# Tuning a minibinder against a Nisaea ribbon-helix-helix protein

The target is a ribbon-helix-helix domain-containing protein from Nisaea.

Target sequence: MSTLISKNVLVDGRRTSMRLEPAMWDALGQIAARENLTIHQICGIVNGHRVDTSLTSATRVFILGYFRVLAENLEREPSGGQDNSIIHRVFRQTAEFRSAPQQGRYAGSL

Starting binder sequence: SIKKEIKVLIKIYRYLKNSIIKGDSDDIQFYKPLLVELFRIIKRLKRIYRAMTGGEEEDFEDEEDFGPGDEEDLERILKLNQ

Predicted starting complex, target first:
Amino acid sequence: MSTLISKNVLVDGRRTSMRLEPAMWDALGQIAARENLTIHQICGIVNGHRVDTSLTSATRVFILGYFRVLAENLEREPSGGQDNSIIHRVFRQTAEFRSAPQQGRYAGSL
Amino acid sequence: SIKKEIKVLIKIYRYLKNSIIKGDSDDIQFYKPLLVELFRIIKRLKRIYRAMTGGEEEDFEDEEDFGPGDEEDLERILKLNQ
């Protein structure tokens, strides 16, 4: 079994430590590459949409939601149509997230 | 190609599955729904991949064939909370 790997991510200008399985870090990197974003940017987006879960737990849920939406897109357009809205659809379709990012609240309530 | 995406999901699935079976996880309530969703996503993506590549799935045999044993383990895990 692989041990959890701790990495610092920048979320809204603050360093936050996350501990994830190596394969989860690998999956997050694959999502970042597909979206042409950094892992830090993705974690920031996830943080803005999470409700009552830690950033780590929300990130795991996001990773699964992303691949679920990817599968749905490929079933609809098998020829590899590009869909720039995957991340947006994850937050609309996943009950653990709000559809629009939280405004006005700061990380101080973590 | 979605081949490497499928491979990484299988690694995550098997890591979580084995952690639960060995009793190493304190968060079984959190991980069980993820494991069920992971299994479904992996099967769905493999079906898509097979359709895109003309029906051949033999590329995954190097990492043990995903399916029968992994499904039996999932069914066993779901019974643990009964």
């Amino acid at each position: 079994m692989s041990t959890l790997i701790s990495k610092n991510v920048l979320v809204d200008g603050r360093r936050t430590s996350m501990r994830l399985e190596p394969a989860m870090w690998d999956a997050l990197g694959q999502i970042a590459a597909r979206e042409n974003l950094t892992i830090h940017q993705i974690c920031g987006i996830v943080n803005g949409h999470r409700v009552d879960t830690s950033l780590t737990s929300a990130t795991r849920v996001f990773i699964l939601g992303y691949f679920r939406v990817l599968a749905e897109n490929l079933e609809r357009e098998p020829s590899g149509g590009q869909d720039n809205s995957i991340i947006h659809r994850v937050f609309r379709q996943t009950a653990e997230f709000r559809s629009a990012p939280q405004q006005g609240r700061y990380a101080g309530s973590l | 190609s979605i081949k490497k995406e499928i491979k990484v999901l299988i690694k995550i699935y098997r890591y979580l599955k084995n952690s639960i079976i060995k009793g190493d996880s304190d968060d079984i309530q959190f991980y069980k729904p993820l494991l069920v969703e992971l299994f479904r996503i992996i099967k769905r993506l493999k079906r898509i991949y097979r359709a895109m590549t003309g029906g051949e799935e033999e590329d995954f045999e190097d990492e043990e064939d995903f399916g029968p044993g992994d499904e039996e383990d999932l069914e066993r895990i779901l019974k643990l909370n009964q």

All structures and binding effects described here are computed, and none is measured experimentally.

## Step 1: Y15F

Y15, in helix 1 of the binder, rests against target S2 and E21 and forms a hydrogen bond to the S2 backbone. Y15F removes its hydroxyl group.

The mutation is predicted to be neutral, so the starting design remains the parent, the best design so far and the basis for the next step. F15 loses the hydrogen bond but keeps the packing, which suggests that the hydroxyl contributes little.

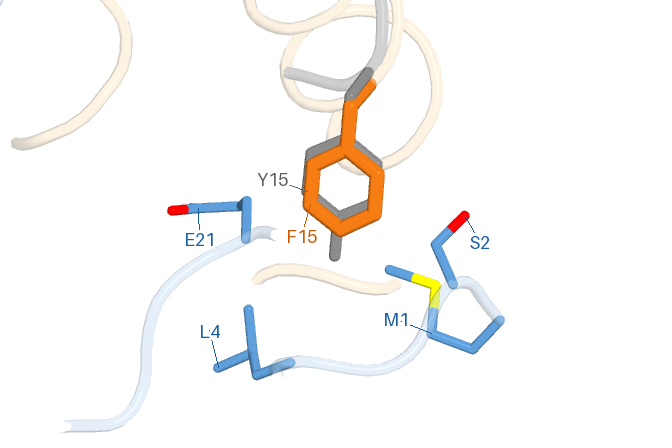
Y15F with target M1, S2, L4 and E21; the old side chain is gray, the new one orange and the target residues blue. The close-ups each come from a single predicted structure, whose polar contacts are dashed; the discussion ignores those that don't recur across predictions.

## Step 2: E5S

Binder E5, also in helix 1, forms a salt bridge with target R34 and lies against F67. E5S shortens the side chain and removes its charge.

Predicted affinity is essentially unchanged, and the parent keeps E5. Serine still touches F67 and forms a hydrogen bond to target Q30. Either this bond compensates for the salt bridge, or the bridge is worth little to begin with.

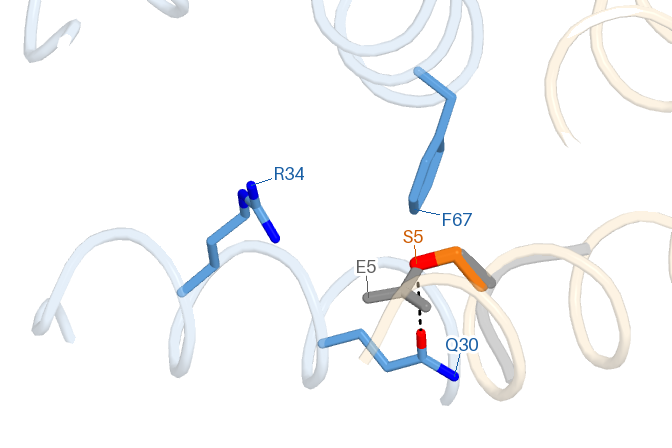
E5S beside target Q30, R34 and F67.

## Step 3: R44L

In binder helix 2, R44 lies against target A71 and E75 and forms salt bridges with E72 and E75. R44L substitutes a shorter, nonpolar side chain.

The variant ranks far worse and is discarded. The prediction no longer places the binder reliably on the target, so no contacts can be assigned to L44. Leucine cannot pair with the target glutamates, and the loss of that pairing probably removes an anchor for helix 2.

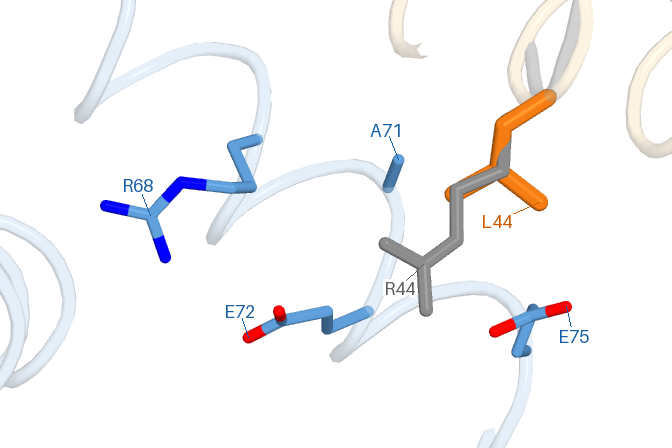
R44L with target R68, A71, E72 and E75.

## Step 4: D27L

D27 sits in a binder loop and makes no persistent contact with the target. D27L exchanges its carboxylate for a hydrophobic group.

Predicted affinity increases greatly, and the variant becomes the parent. L27 has no persistent target contact either, so direct contacts do not explain the gain. Removing the aspartate may relieve an unfavorable electrostatic effect or change the conformation that the loop prefers.

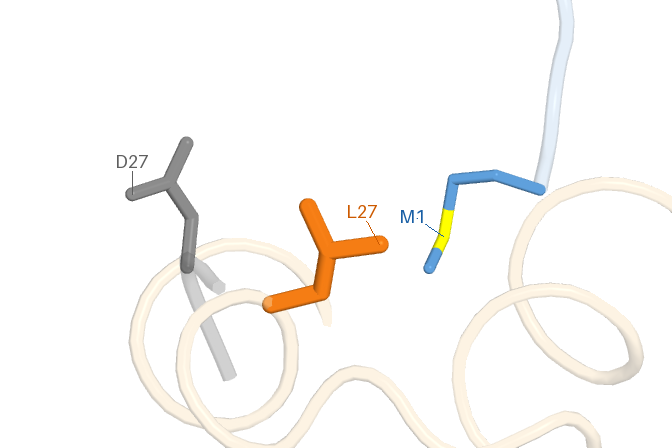
D27L, with target M1 drawn.

## Step 5: F30E

Binder F30, in helix 2, touches target S57 in the starting design but has no lasting target contact in the current parent. F30E replaces the aromatic ring with an acidic group.

The variant comes out ahead in the prediction, and F30E joins D27L in the parent. E30 forms a hydrogen bond to target S57 and a salt bridge with R60. The likely benefit is that a poorly engaged ring gives way to a group that complements both a hydroxyl and a positive charge.

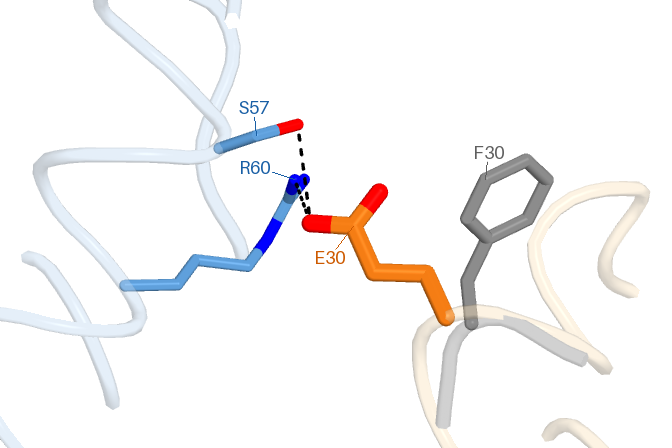
F30E next to target S57 and R60.

## Step 6: L34F

One turn farther along binder helix 2, L34 fits against target R60 and L64. L34F introduces a larger, flat side chain.

The mutation is predicted to be deleterious, and L34 stays. F34 keeps those neighbors and also reaches target M24, so the longer contact list does not account for the result. The rigid ring may fit poorly between the helices, straining the packing around it.

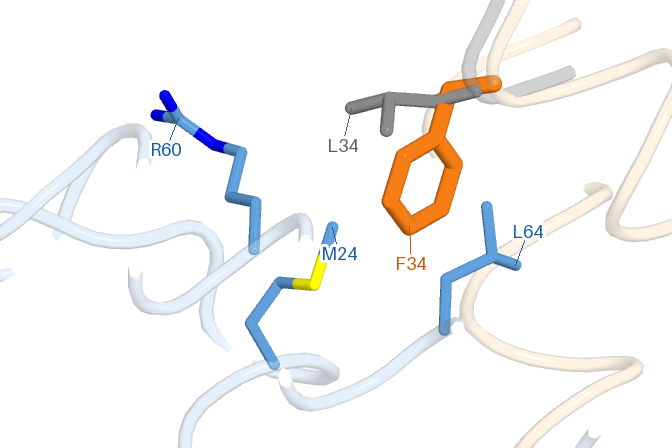
L34F among target M24, R60 and L64.

## Step 7: L16M

L16, in binder helix 1, contacts target E21. L16M replaces it with an unbranched, more flexible hydrophobic residue.

The variant ranks level with the parent and is not retained. M16 only grazes target M24 and R60. Leucine and methionine are similar in volume and both favor helices, which may matter more here than the particular target residues they touch.

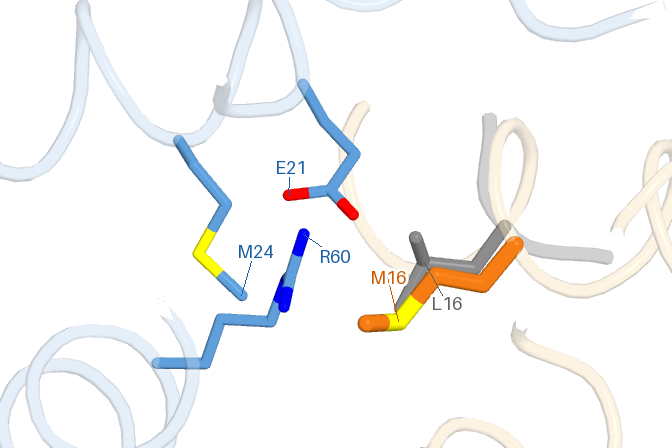
L16M with target E21, M24 and R60.

## Step 8: E5Y

In the parent, binder E5 still pairs with target R34 and touches F67. E5Y puts a large, uncharged aromatic residue in its place.

The predicted effect is neutral, leaving the parent as it is. Y5 spreads across target Q30, R34, F67 and L70, but the salt bridge disappears, as does the backbone hydrogen bond between binder K4 and target Q30. The added packing may roughly balance the lost polar interactions.

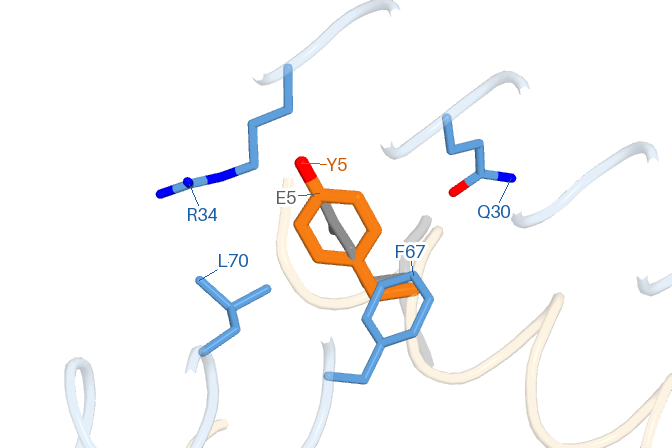
E5Y beside target Q30, R34, F67 and L70.

## Step 9: L16V

L16V places a shorter, β-branched residue in binder helix 1, where L16 lies against target E21.

Predicted affinity decreases, and leucine is kept. V16 has no sustained target contact. Elsewhere, binder Y31 gains packing and a hydrogen bond with target R60, while binder L34 loses its contact with that arginine. Since methionine is tolerated, valine's smaller size or weaker helix propensity is a plausible cause, though the rearrangement around R60 may also contribute.

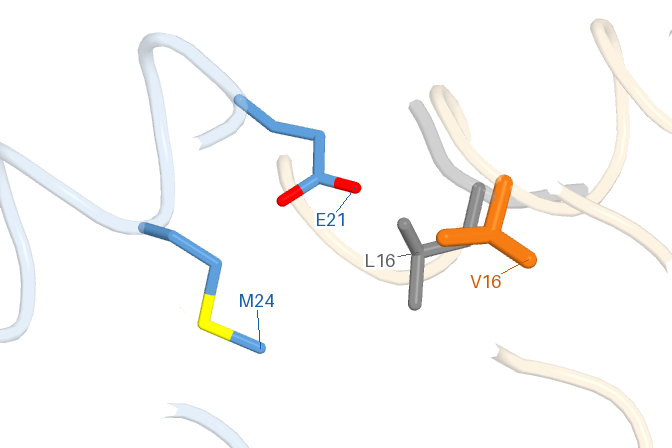
L16V with target E21 and M24.

## Step 10: L27W

In the current parent, binder loop residue L27 makes only glancing contact with target L4, E21 and R60. L27W enlarges it considerably.

The prediction does not separate the variant from the parent, so L27 remains. W27 settles against target L4, but extra hydrophobic contact at this spot appears to bring no net advantage.

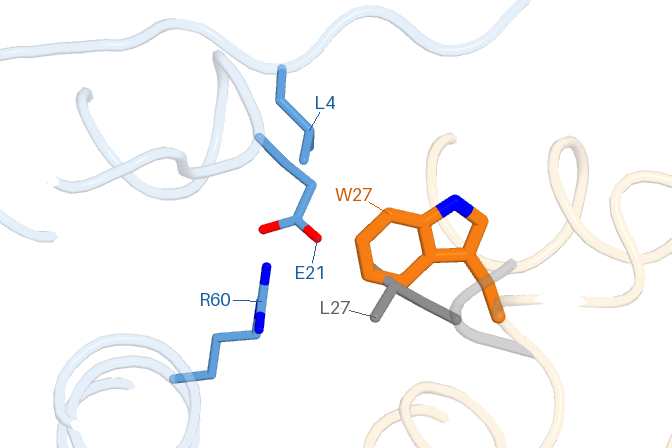
L27W near target L4, E21 and R60.

## Step 11: D70A

D70 lies in binder helix 3 and has no stable contact with the target. D70A trims its acidic side chain to a methyl group.

The mutation is predicted to be beneficial and is carried forward with D27L and F30E. A70 does not engage the target either, and binder L16 loses its contact with target E21, so the interface offers no clear explanation. Alanine favors helices more than aspartate does and may stabilize the binder; the reduced negative charge could also play a part.

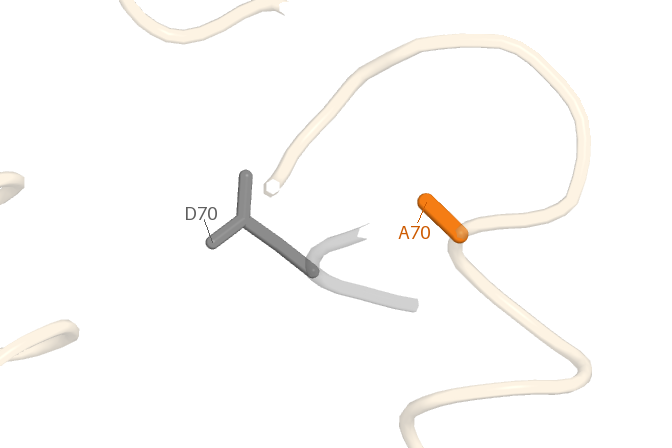
D70A, with the old binder overlaid on the new pose and no target residue near enough to draw.

## Step 12: E5R

E5R reverses the charge of binder E5, the helix 1 residue that bridges to target R34 and rests on F67.

Predicted affinity stays about the same, and the mutation is not adopted. R5 keeps the F67 contact and forms a hydrogen bond to target Q30, but brings a positive charge close to R34. Binder I2 loses contact with target L74, and binder Y15 loses the hydrogen bond it makes to the target T3 backbone in this parent. Tolerance of a reversed charge suggests that the R34 salt bridge is dispensable.

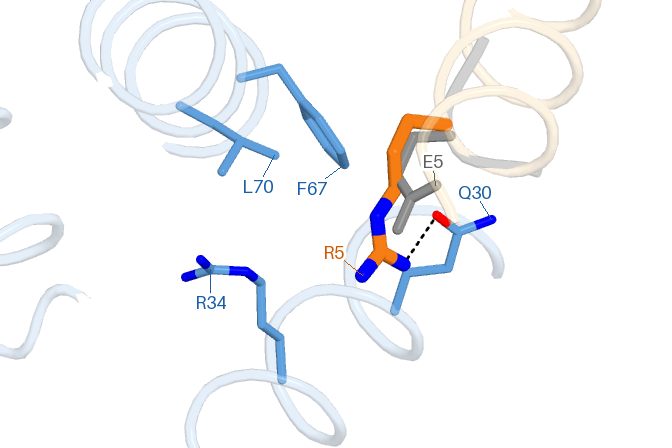
E5R with target Q30, R34, F67 and L70.

## Step 13: L27H

Binder L27 lightly brushes target L4, E21 and R60 from its loop. L27H replaces it with a polar imidazole side chain.

The variant ranks alongside the parent, which keeps leucine. H27 makes only faint contact with target L4 and R60. Because leucine, tryptophan and histidine perform alike, the gain in step 4 probably comes more from losing aspartate than from acquiring a hydrophobic residue.

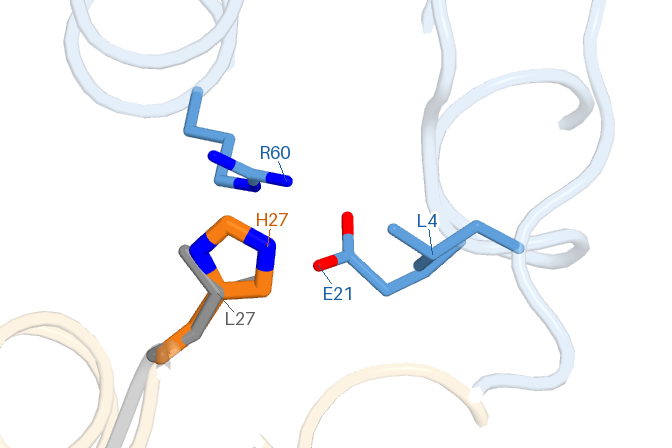
L27H near target L4, E21 and R60.

## Step 14: E5Y

E5Y is now made in the parent that carries D70A. Here too, binder E5 forms a salt bridge with target R34 and contacts F67.

The mutation is again predicted to be neutral, and E5 stays. Tyrosine covers target Q30, R34, F67 and L70, while binder K4 again loses its backbone hydrogen bond to Q30. Glutamate, serine, arginine and tyrosine all touch F67 and rank alike, so this position seems to demand no particular charge or size.

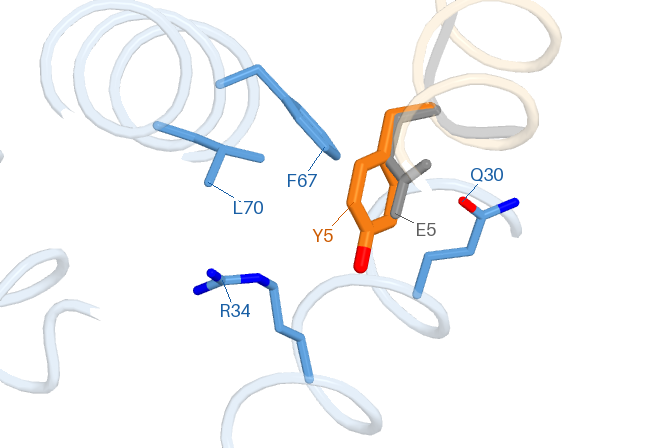
E5Y shown with target Q30, R34, F67 and L70.

## Step 15: I48L

I48, in binder helix 2, sits against target A71, L74 and E75. I48L moves the branch point of the side chain without changing its size.

No appreciable change in predicted affinity follows, and the parent is retained. L48 touches the same target residues, which suggests that this patch accepts either shape of aliphatic side chain.

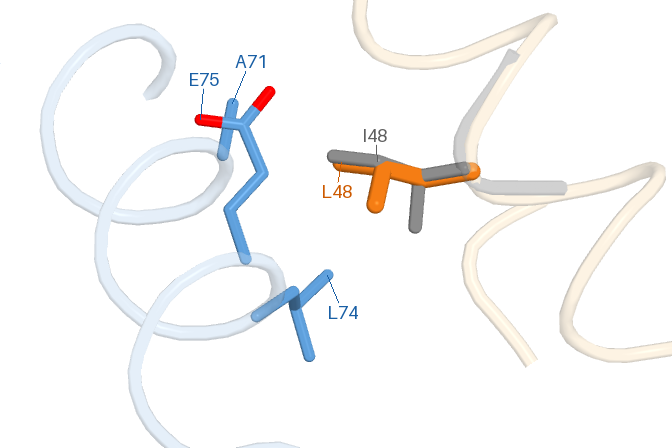
I48L against target A71, L74 and E75.

## Step 16: I41M

Binder I41 projects from helix 2 onto target L64, F67 and R68. I41M exchanges its branched side chain for a longer, flexible one.

The variant comes out even in the prediction, so I41 stays. M41 occupies the same patch. Methionine can presumably adapt to the surface formed by the leucine, the phenylalanine and the aliphatic part of the arginine, without improving on isoleucine.

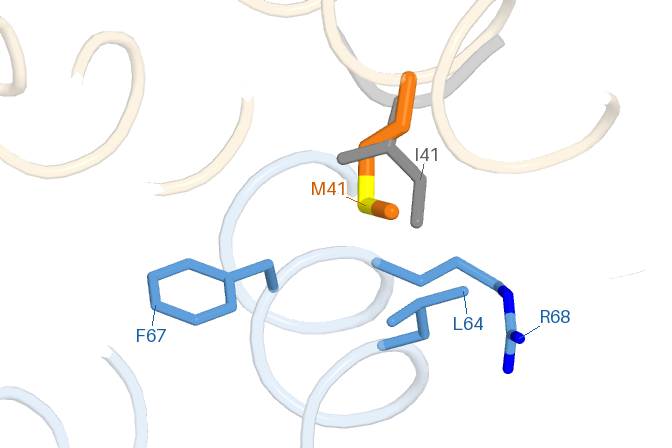
I41M against target L64, F67 and R68.

## Step 17: Y15W

In this parent, Y15 of binder helix 1 forms a hydrogen bond to the target T3 backbone and lies against E21 and P22. Y15W supplies a larger ring system.

The change is predicted to be neutral and is not carried forward. W15 lacks the hydrogen bond but contacts target S2, T3, L4, E21 and P22. Together with step 1, this suggests that different aromatic rings serve about equally well, perhaps because the target's N-terminal segment can adjust around them.

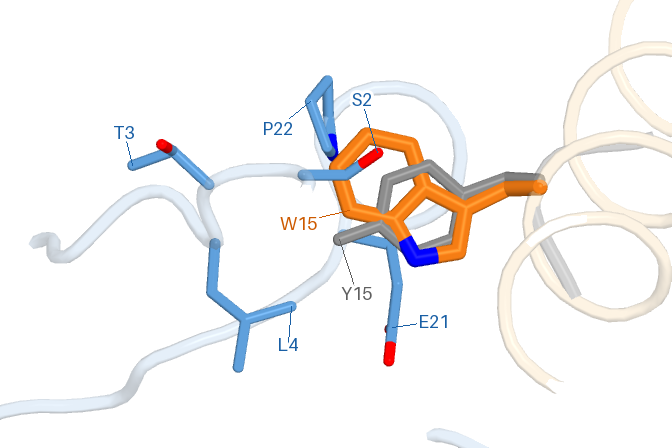
Y15W with target S2, T3, L4, E21 and P22.

## Step 18: K4R

K4, in binder helix 1, makes a backbone hydrogen bond to target Q30. K4R keeps the positive charge but replaces the amine with a guanidinium group.

The variant ranks neither better nor worse, and the parent stands. R4 makes the same hydrogen bond, as is reasonable for an interaction that uses the main chain.

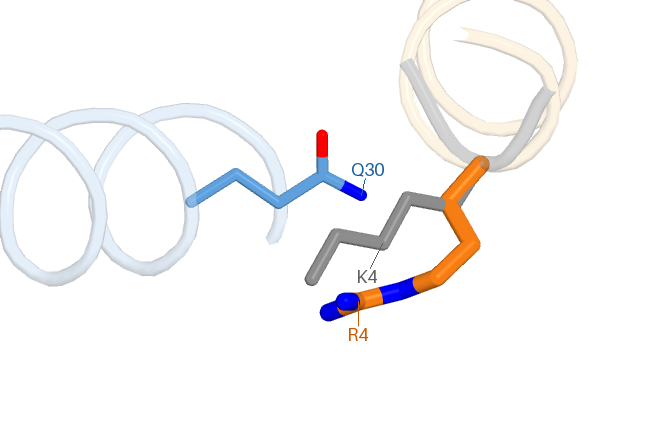
K4R beside target Q30.

## The resulting design

The best design of the series carries D27L, F30E and D70A. It ranks far better than the starting design, and its interface is predicted with confidence.

Final binder sequence: SIKKEIKVLIKIYRYLKNSIIKGDSDLIQEYKPLLVELFRIIKRLKRIYRAMTGGEEEDFEDEEDFGPGAEEDLERILKLNQ

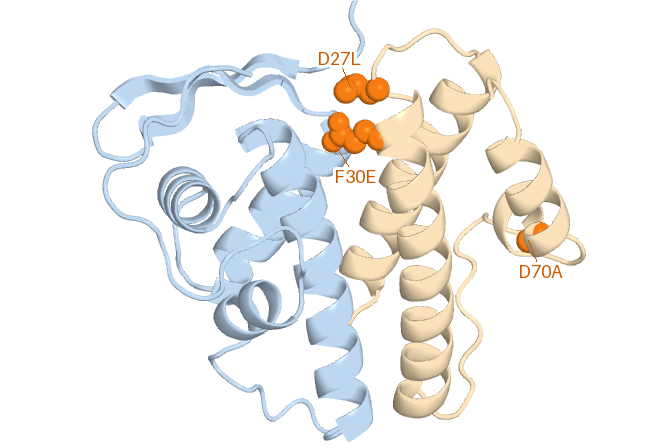
The final complex, with the target pale blue, the binder pale orange and the side chains that differ from the start shown as orange spheres.

## What this target wants from a binder

The predictions favor a pair of helices that present a hydrophobic face bordered by complementary charges. On binder helix 1, V8 meets target D26, A27 and Q30, L9 meets F67, and I12 meets A23 and M24. On helix 2, binder L34, L38, I41, L45 and I48 follow the target surface formed by L64, F67, A71 and L74. Aliphatic residues suit this face: methionine is tolerated at 41 and leucine at 48, whereas phenylalanine is disfavored at 34. The roles of the unmutated positions are inferred from contacts alone.

The most useful charges appear to lie on binder helix 2. The predictions favor glutamate at 30, facing target S57 and R60, and strongly prefer arginine to leucine at 44, facing target E75. Binder E37 also pairs with target R68, and binder Y31 forms a hydrogen bond to target E21, though neither is tested. Binder position 5 accepts varied chemistry, 15 accepts each aromatic residue tried, and 4 accepts lysine or arginine.

Positions with little or no target contact also matter. The predictions favor leucine or methionine over valine at binder position 16, alanine over aspartate at 70, and avoiding aspartate at 27, where leucine, tryptophan and histidine all serve. They give no reward for the extra contacts made by larger aromatic side chains at 5, 15, 27 or 34.